# Minibinder mutations against a YbjN domain-containing protein

The starting design was a 68-residue, three-helix minibinder modelled against the YbjN domain-containing protein of Gleimia hominis, whose sequence here may cover just one domain. All structures and outcomes below are computational predictions, with no laboratory measurement behind them.

Target sequence: MRNHQLFYPLDMNRLGQLLELCQIQIVAQQETAFDVVVDDMALNVGVSSDHVWMLIKSSFPVPSPGASFGGQPDDTLEDVEKALHLLTDATNEWNARCHYPNAYLARVGKQWVIRLDCAFYAEAGLTIEQFQLAFNTARSCIKQAMEELPELIPPA

Starting binder sequence: MKIANKENAKKLLKAYKKLFKRLKKKFVRRAKKAGNKKEAKDVEKWYDKLLKEMDKNFFRLKFLDDFF

Here is the predicted structure of the unmutated complex.
């Protein structure tokens, strides 16, 4: 089925319509994004405030490669710095090899989280076909990153 | 963030639990392959703690805000 309708500008309303037309289940709504579940995989699908970018994201926590496994609450500065270097090197290696997703490290409380981000240019809006291609690409590449990126983190 | 209903909240919880269980298996297997039994046990406990915390705090939605 071909649909020539252009969803422009790509705001939250039109993004929601695209998700529904593609039978992608919306499970939560945020200010600039929807949380969706496809095949038991959660993704965050949003738009930039200027409606130029569609952003498809995920994230996952990783255990610290430092000495403090098991939820150590008082990691030393040295442990934190070691983990930062090792995890940053892993995300940097991923980004050097792959176009999607972009991967970067975050520290949320005392947890290390790798964030994954696929940005698609949408300043002129999107057709359903363009959205489907972008969404399926992001889903596939994020799934791949979740399988492969952990292997770039050195073992303890 | 606003989850539309309880059924949707359960779907999100299921998706994240599936991901964390898969990651747990991967990191535990890697530690065992490297001969590091202590690391394997520590990583397993770490993910199990996250899974329990997720069950405890799921309805509050703050857990998801911290992820994104």
């Amino acid at each position: 089925m071909r649909n020539h309708q252009l969803f422009y500008p790509l705001d939250m309303n039109r993004l929601g319509q695209l998700l529904e037309l593609c039978q992608i289940q919306i499970v939560a709504q945020q200010e600039t994004a929807f949380d969706v579940v496809v095949d038991d995989m959660a993704l965050n699908v949003g738009v930039s405030s200027d409606h130029v970018w569609m952003l498809i994201k995920s994230s996952f926590p990783v255990p610290s490669p430092g000495a403090s496994f098991g939820g150590q609450p008082d990691d030393t500065l040295e442990d934190v710095e070691k983990a930062l270097h090792l995890l940053t090197d892993a995300t940097n290696e991923w980004n050097a090899r792959c176009h999607y997703p972009n991967a970067y490290l975050a520290r949320v409380g005392k947890q290390w989280v790798i964030r994954l981000d696929c940005a698609f240019y949408a300043e002129a809006g999107l057709t359903i076909e363009q959205f489907q291609l972008a969404f399926n690409t992001a889903r596939s590449c994020i799934k791949q990153a979740m399988e492969e990126l952990p292997e770039l983190i050195p073992p303890a | 963030m606003k989850i539309a209903n309880k059924e949707n909240a359960k779907k999100l919880l299921k998706a994240y639990k599936k991901l964390f269980k898969r990651l747990k298996k991967k990191f535990v297997r890697r530690a065992k392959k490297a001969g590091n039994k202590k690391e394997a046990k520590d990583v397993e406990k770490w993910y199990d703690k996250l899974l329990k915390e997720m069950d405890k705090n799921f309805f509050r939605l703050k857990f998801l805000d911290d992820f994104f």

The binder's first helix ran from target Val27, past Asp40 and Met146, to Pro150. Its second helix lay against the target loop around Pro63, and its C-terminal end reached target Ser59, Val108 and Arg115.

## The first and second helices

Ala15Glu + Leu19Met + Glu39Lys ranked far lower than the starting design. No reliable pose emerged. Ala15 had nestled among target Val37, Asp40, Met41 and Ala42, Leu19 against Met146, and Glu39 against Ala156. A glutamate crowded beside target Asp40 was a plausible culprit, but the mutations were not separated.

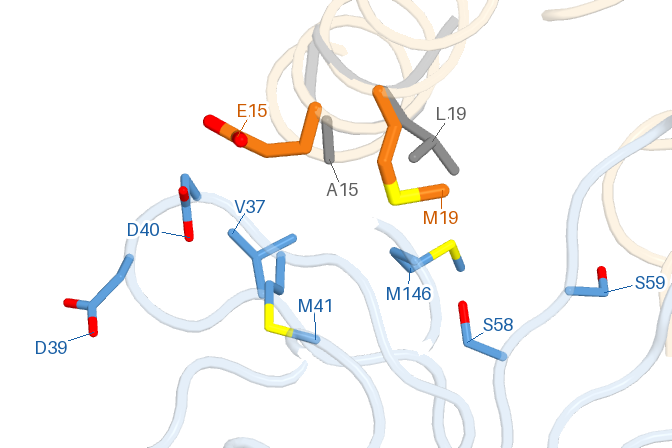
Ala15Glu and Leu19Met near target Val37, Asp40, Met41 and Met146, with old side chains gray, new ones orange and target residues blue. Here and below, any dashes link polar atoms that lie close in one sampled model; the discussion ignores those that don't recur across predictions.

Glu39Ala alone was predicted to be neutral and was not kept. Glutamate had hydrogen-bonded to the backbone of target Ala156, which alanine only grazed. Binder Arg30 gained bonds to target Glu151, possibly compensating.

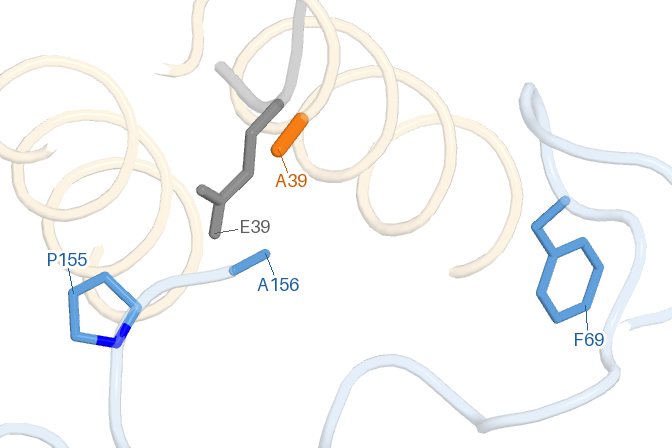
Glu39Ala beside target Phe69, Pro155 and Ala156.

Lys18Asp also left the ranking about unchanged. It replaced a salt bridge to target Asp40 with a nearby like charge, and binder Arg22 lost its bridge to target Glu147. Neither pairing therefore seemed essential.

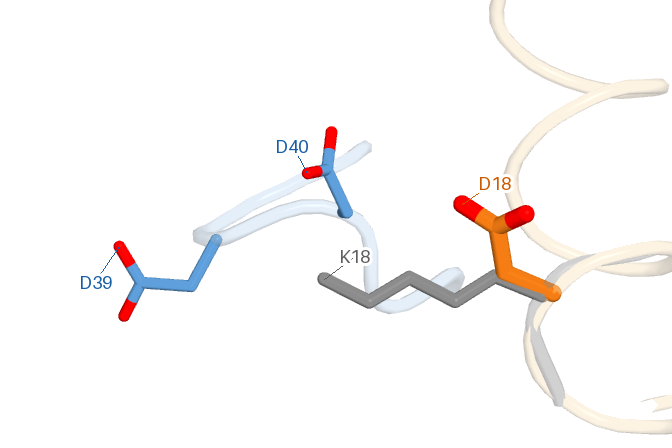
Lys18Asp beside target Asp39 and Asp40.

Leu50Phe gave a poorer predicted binder. Both side chains rested on target Pro61, so the larger ring found no new partner, while binder Lys14 stopped packing against target Asp40. These small differences did not clearly explain the decline.

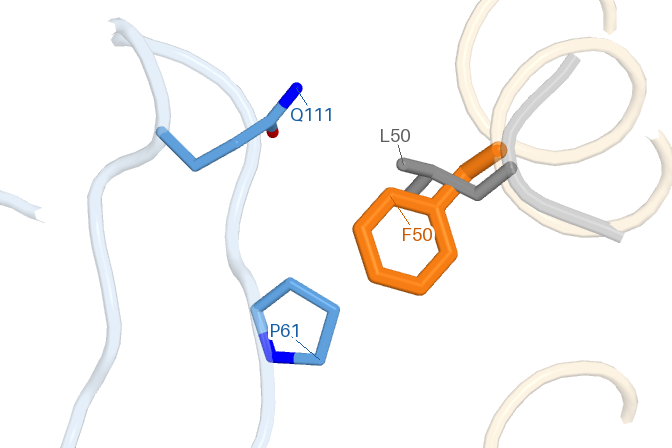
Leu50Phe with target Pro61 and Gln111.

Lys14Glu + Tyr16Ile + Lys26Arg was predicted to be strongly deleterious. The binder adopted another pose, with residue 16 moving from target Ala42 to Val62 and Ile114. Lys14 had paired with target Asp40, and Lys26 with Glu147 and Glu151, but neither replacement held a steady contact. Losing these charge pairs may have helped dislodge the helix, though no single mutation could be blamed.

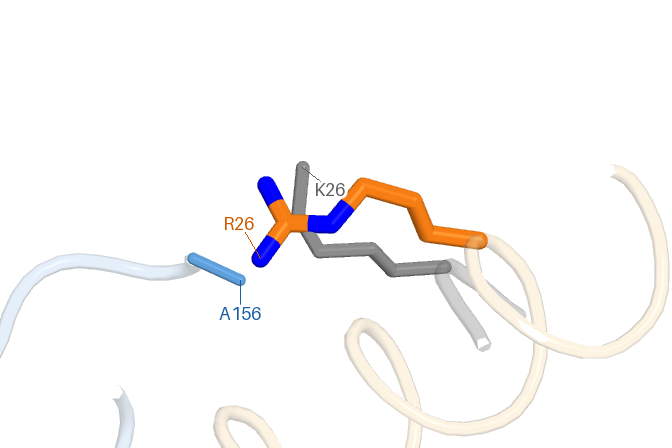
Lys26Arg and target Ala156, with the old binder overlaid on the new pose.

## The target's C-terminal end and the flanking contacts

Arg30Val ranked lower. Arginine had hydrogen-bonded to the backbone of target Pro150 and Ile153, whereas valine merely leaned on Glu151. Binder Glu39 also lost its bond to target Ala156. The target's exposed backbone carbonyls here probably suited a long hydrogen-bond donor.

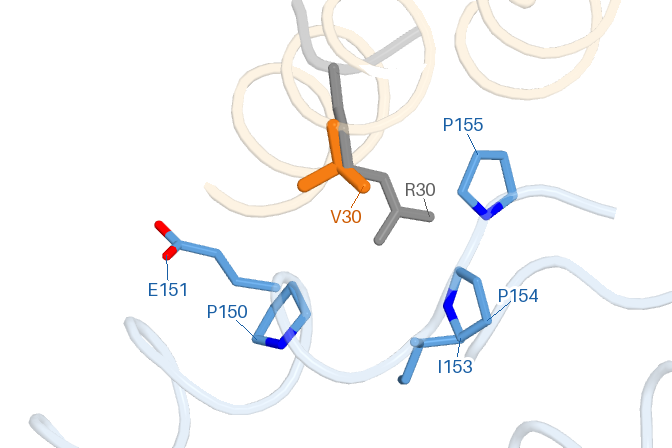
Arg30Val beside target Pro150, Glu151 and Ile153.

Asp66Arg, in the third helix, made no appreciable difference to the ranking. Aspartate had touched target Val108 and made a backbone hydrogen bond with Arg115, while arginine only brushed these and Gln111 and Val113. Neither charge appeared to be preferred.

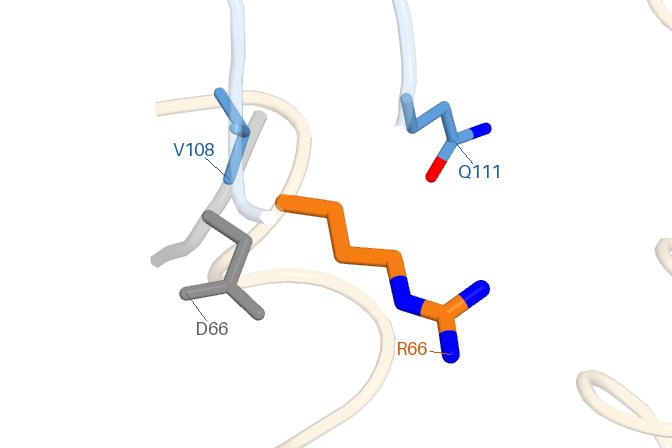
Asp66Arg near target Val108 and Gln111.

Lys18Arg was a poorer predicted binder. Arginine preserved the salt bridge to target Asp40, but neighboring binder Lys14 lost both its packing and its bridge there. Because the neutral Lys18Asp had spared the Lys14 bridge, that may have been the more valuable pairing.

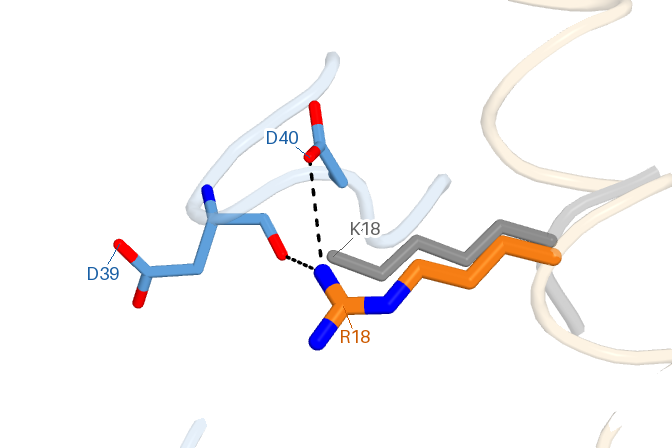
Lys18Arg beside target Asp39 and Asp40.

## Around target Pro63

Trp46Met ranked higher and became the best design so far. Tryptophan had covered target Pro61, Val62 and Pro63; methionine gave up Pro61 but reached Gln111. A slimmer, flexible hydrophobic side chain may have fitted this loop more easily, even though binder Lys26 lost its salt bridge to target Glu147.

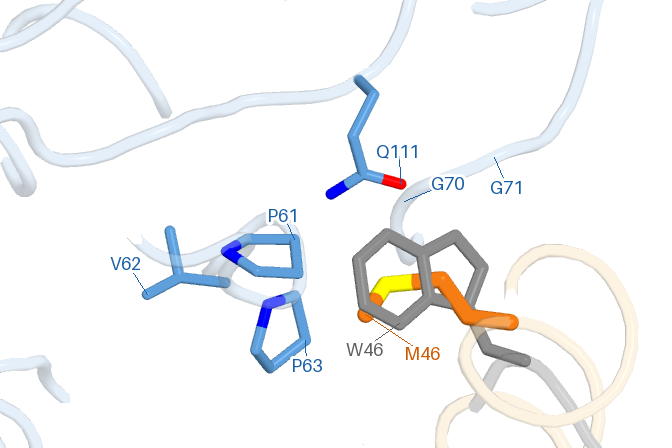
Trp46Met among target Pro61, Val62, Pro63 and Gln111.

## Along the first helix and beyond

Met1Gln + Ala15Gln + Phe27Glu ranked far below the Trp46Met design. The mutant could not be placed with confidence. Met1 had touched target Ala28 and Gln30, Ala15 the patch around Val37, and Phe27 the rings of Pro63 and Pro150. Enlarging residue 15 or putting a charge against those prolines could each have been costly.

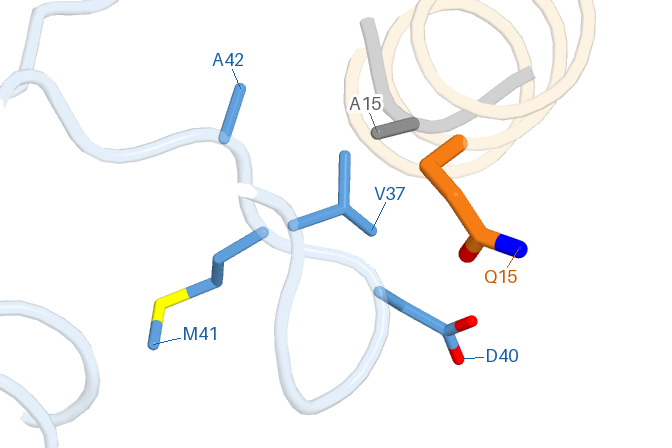
Ala15Gln among target Val37, Asp40, Met41 and Ala42.

Leu19Phe + Tyr47His + Phe68Tyr produced a much poorer predicted binder. It too lacked a dependable pose. Leu19 had rested on target Met146, Phe68 had touched Asn44 and Ser58, and Tyr47 had hydrogen-bonded to the Pro61 backbone while contacting Pro63. The shorter histidine might have missed that bond, but its effect was not isolated.

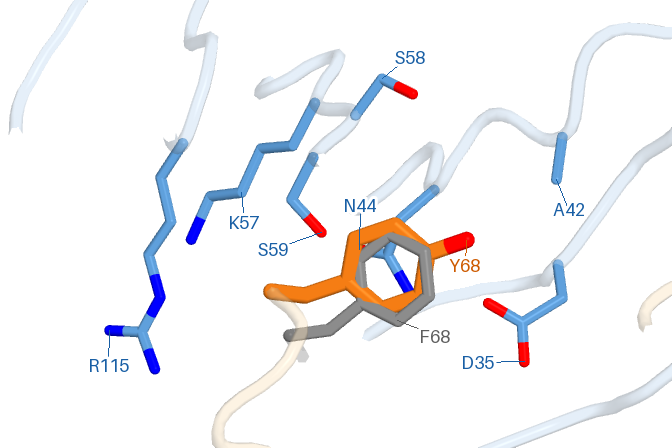
Phe68Tyr near target Asn44, Ser58, Ser59 and Arg115.

For Asn8His + Leu23Asn + Phe27Met, the prediction was strongly deleterious. No trustworthy arrangement was found. Asn8 had lain against target Val27, Leu23 against Phe60, and Phe27 against Pro63 and Pro150. A polar asparagine facing target Phe60 may have weakened the hydrophobic center, although the other mutations could have contributed.

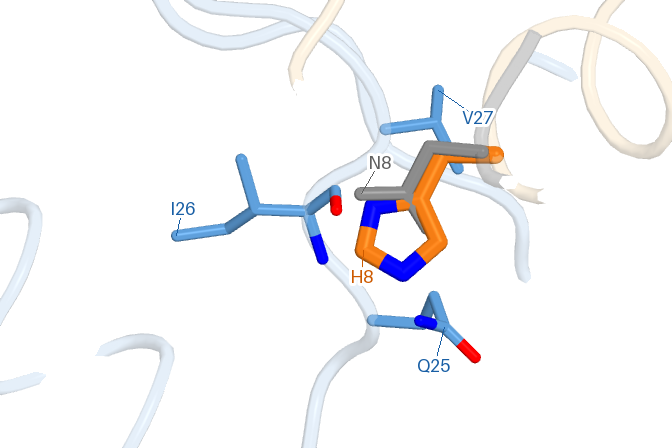
Asn8His beside target Gln25, Ile26 and Val27.

Arg22Phe + Glu39Ala + Asp65Arg was predicted to be beneficial, and all three joined Trp46Met in the best design so far. Phe22 packed against target Glu147 in place of a salt bridge, Ala39 kept Phe69 but released Ala156, and residue 65 had no steady contact before or after. Binder Phe27 additionally reached target Val62 and Ile153, suggesting a snugger fit. Glu39Ala had been neutral in the starting design, which hinted at the other mutations without settling the credit.

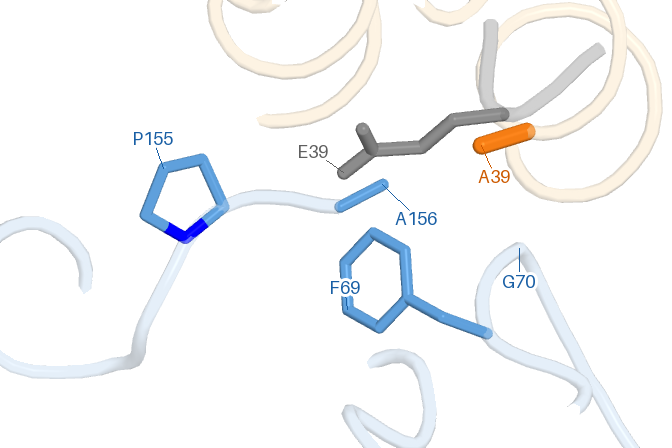
Glu39Ala near target Phe69, Gly70, Pro155 and Ala156.

Asn8Gln + Arg30Leu + Val43Ala ranked level with that design and was set aside. Gln8 kept the hydrogen bond to the target Ile26 backbone but lost the one to Gln25. Leu30 traded arginine's polar bonds for packing on target Pro150 and Glu151, and Ala43 retained Pro63 but not Gly70. The contacts did not explain why these losses were tolerated.

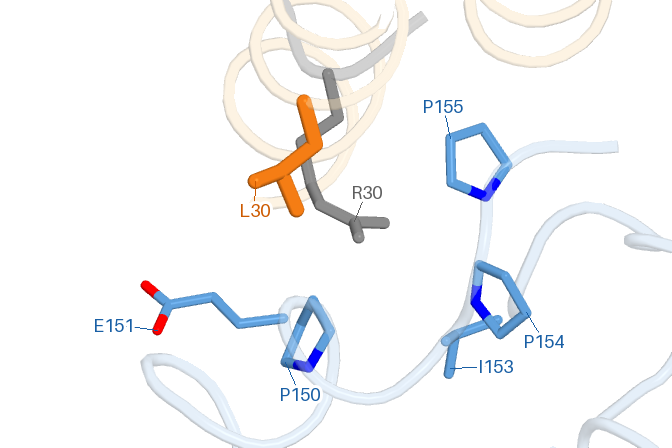
Arg30Leu beside target Pro150, Glu151 and Ile153.

## The third helix and the periphery

Asn36Asp + Asp66Leu + Phe68Ile gave a better predicted binder, and all three were carried forward. Asp36 settled against target Ala156, which asparagine had only skimmed. Leu66 turned glancing contacts into packing on target Val108 and Gln111, and Ile68 left Ser59. The backbones of binder residues 65, 66 and 68 now hydrogen-bonded with target Arg115, although binder Phe67 lost target Pro61 and Val113. Leucine plausibly suited Val108 better than either charged residue had, but it was never tested alone.

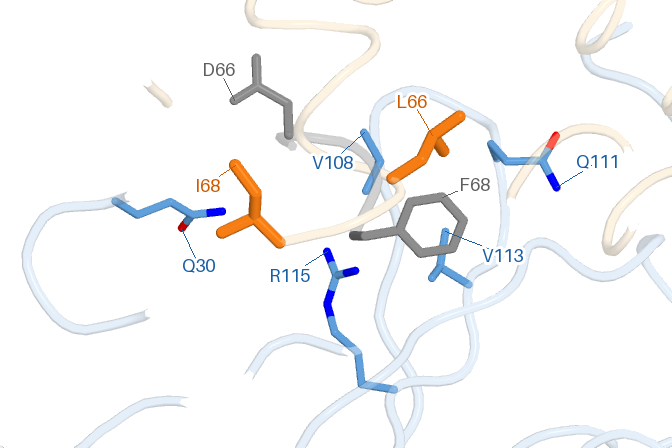
Asp66Leu and Phe68Ile near target Val108, Gln111, Val113 and Arg115, with the old binder overlaid on the new pose.

Leu61Ile was neutral in the prediction and was not adopted. Neither side chain steadily touched the target, consistent with a conservative swap away from the interface.

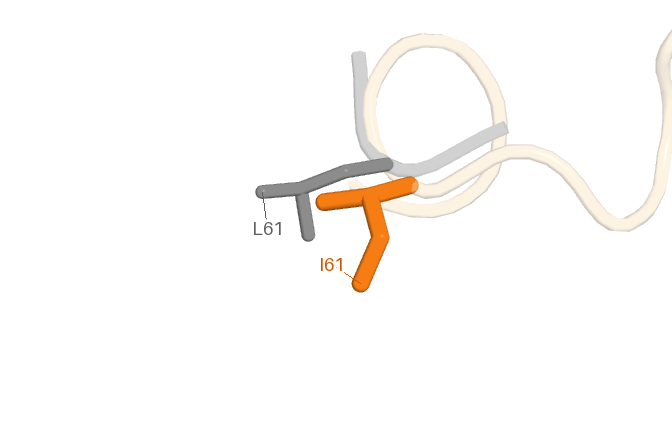
Leu61Ile, with no target residue close enough to draw.

With Glu7Lys + Lys11Ile + Lys56Glu, the ranking again held steady, and the mutant was left behind. Binder residues 7 and 56 stayed without stable target contacts. Lys11 had hydrogen-bonded to target Gln25, whereas isoleucine packed on Val27 and Val37, perhaps an even exchange of polar for hydrophobic contact.

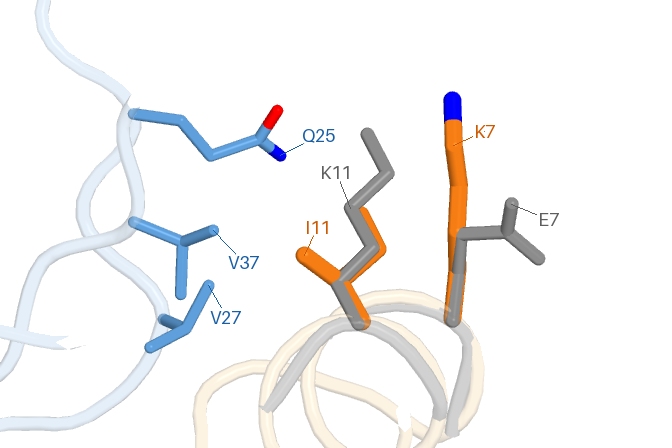
Lys11Ile and Glu7Lys near target Gln25, Val27 and Val37.

## The target's C-terminal backbone

Arg30Leu on its own ranked lower than the best design so far. Leucine packed on target Pro150 and Glu151, but lost arginine's salt bridge to Glu151 and its hydrogen bonds to the backbone of Pro150, Glu151 and Ile153. As with valine, packing apparently could not replace those bonds. In the earlier neutral combination, the companion mutations or the different background may have masked the cost.

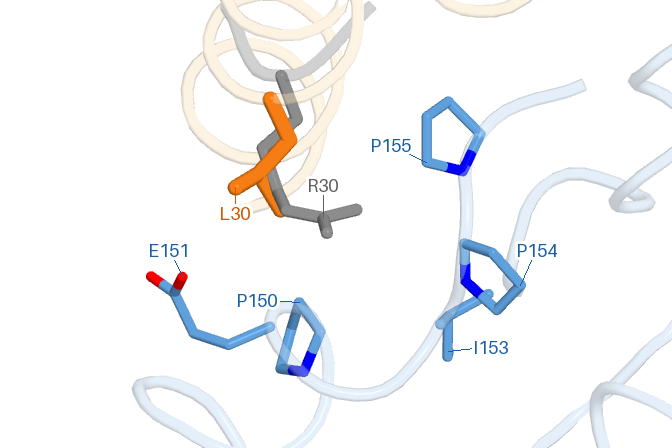
Arg30Leu with target Pro150, Glu151, Ile153 and Pro154.

## The overall design

The best design overall carried Arg22Phe, Asn36Asp, Glu39Ala, Trp46Met, Asp65Arg, Asp66Leu and Phe68Ile. It ranked far higher than the start, with a confidently predicted interface.

Final binder sequence: MKIANKENAKKLLKAYKKLFKFLKKKFVRRAKKAGDKKAAKDVEKMYDKLLKEMDKNFFRLKFLRLFI

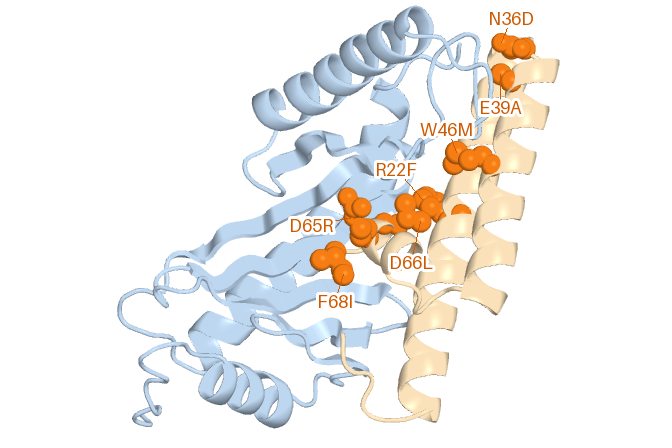
The final complex, with the target pale blue, the binder pale orange and side chains that differ from the start as orange spheres.

## What the target wants

The predictions favored a hydrophobic center, with binder Leu19, Leu23 and Phe27 against target Met146, Phe60 and Pro63, and a small Ala15 beside target Val37. Mutants altering these positions ranked far lower, though always with several mutations at once. Along target Pro61 to Pro63, methionine was preferred to tryptophan at binder position 46 and leucine to phenylalanine at 50, with Tyr47 bonding to the target backbone.

At the edges, the predictions favored binder Arg30 for the target's C-terminal carbonyls and, less certainly, Lys14 and Lys26 for target Asp40 and Glu151. Phe22 and a hydrophobic Leu66, with the nearby backbone bonding to target Arg115, belonged to beneficial combinations. The changes to avoid were aliphatic residues at binder position 30, arginine at 18 and, probably, larger side chains at 15 or polar ones in the hydrophobic center.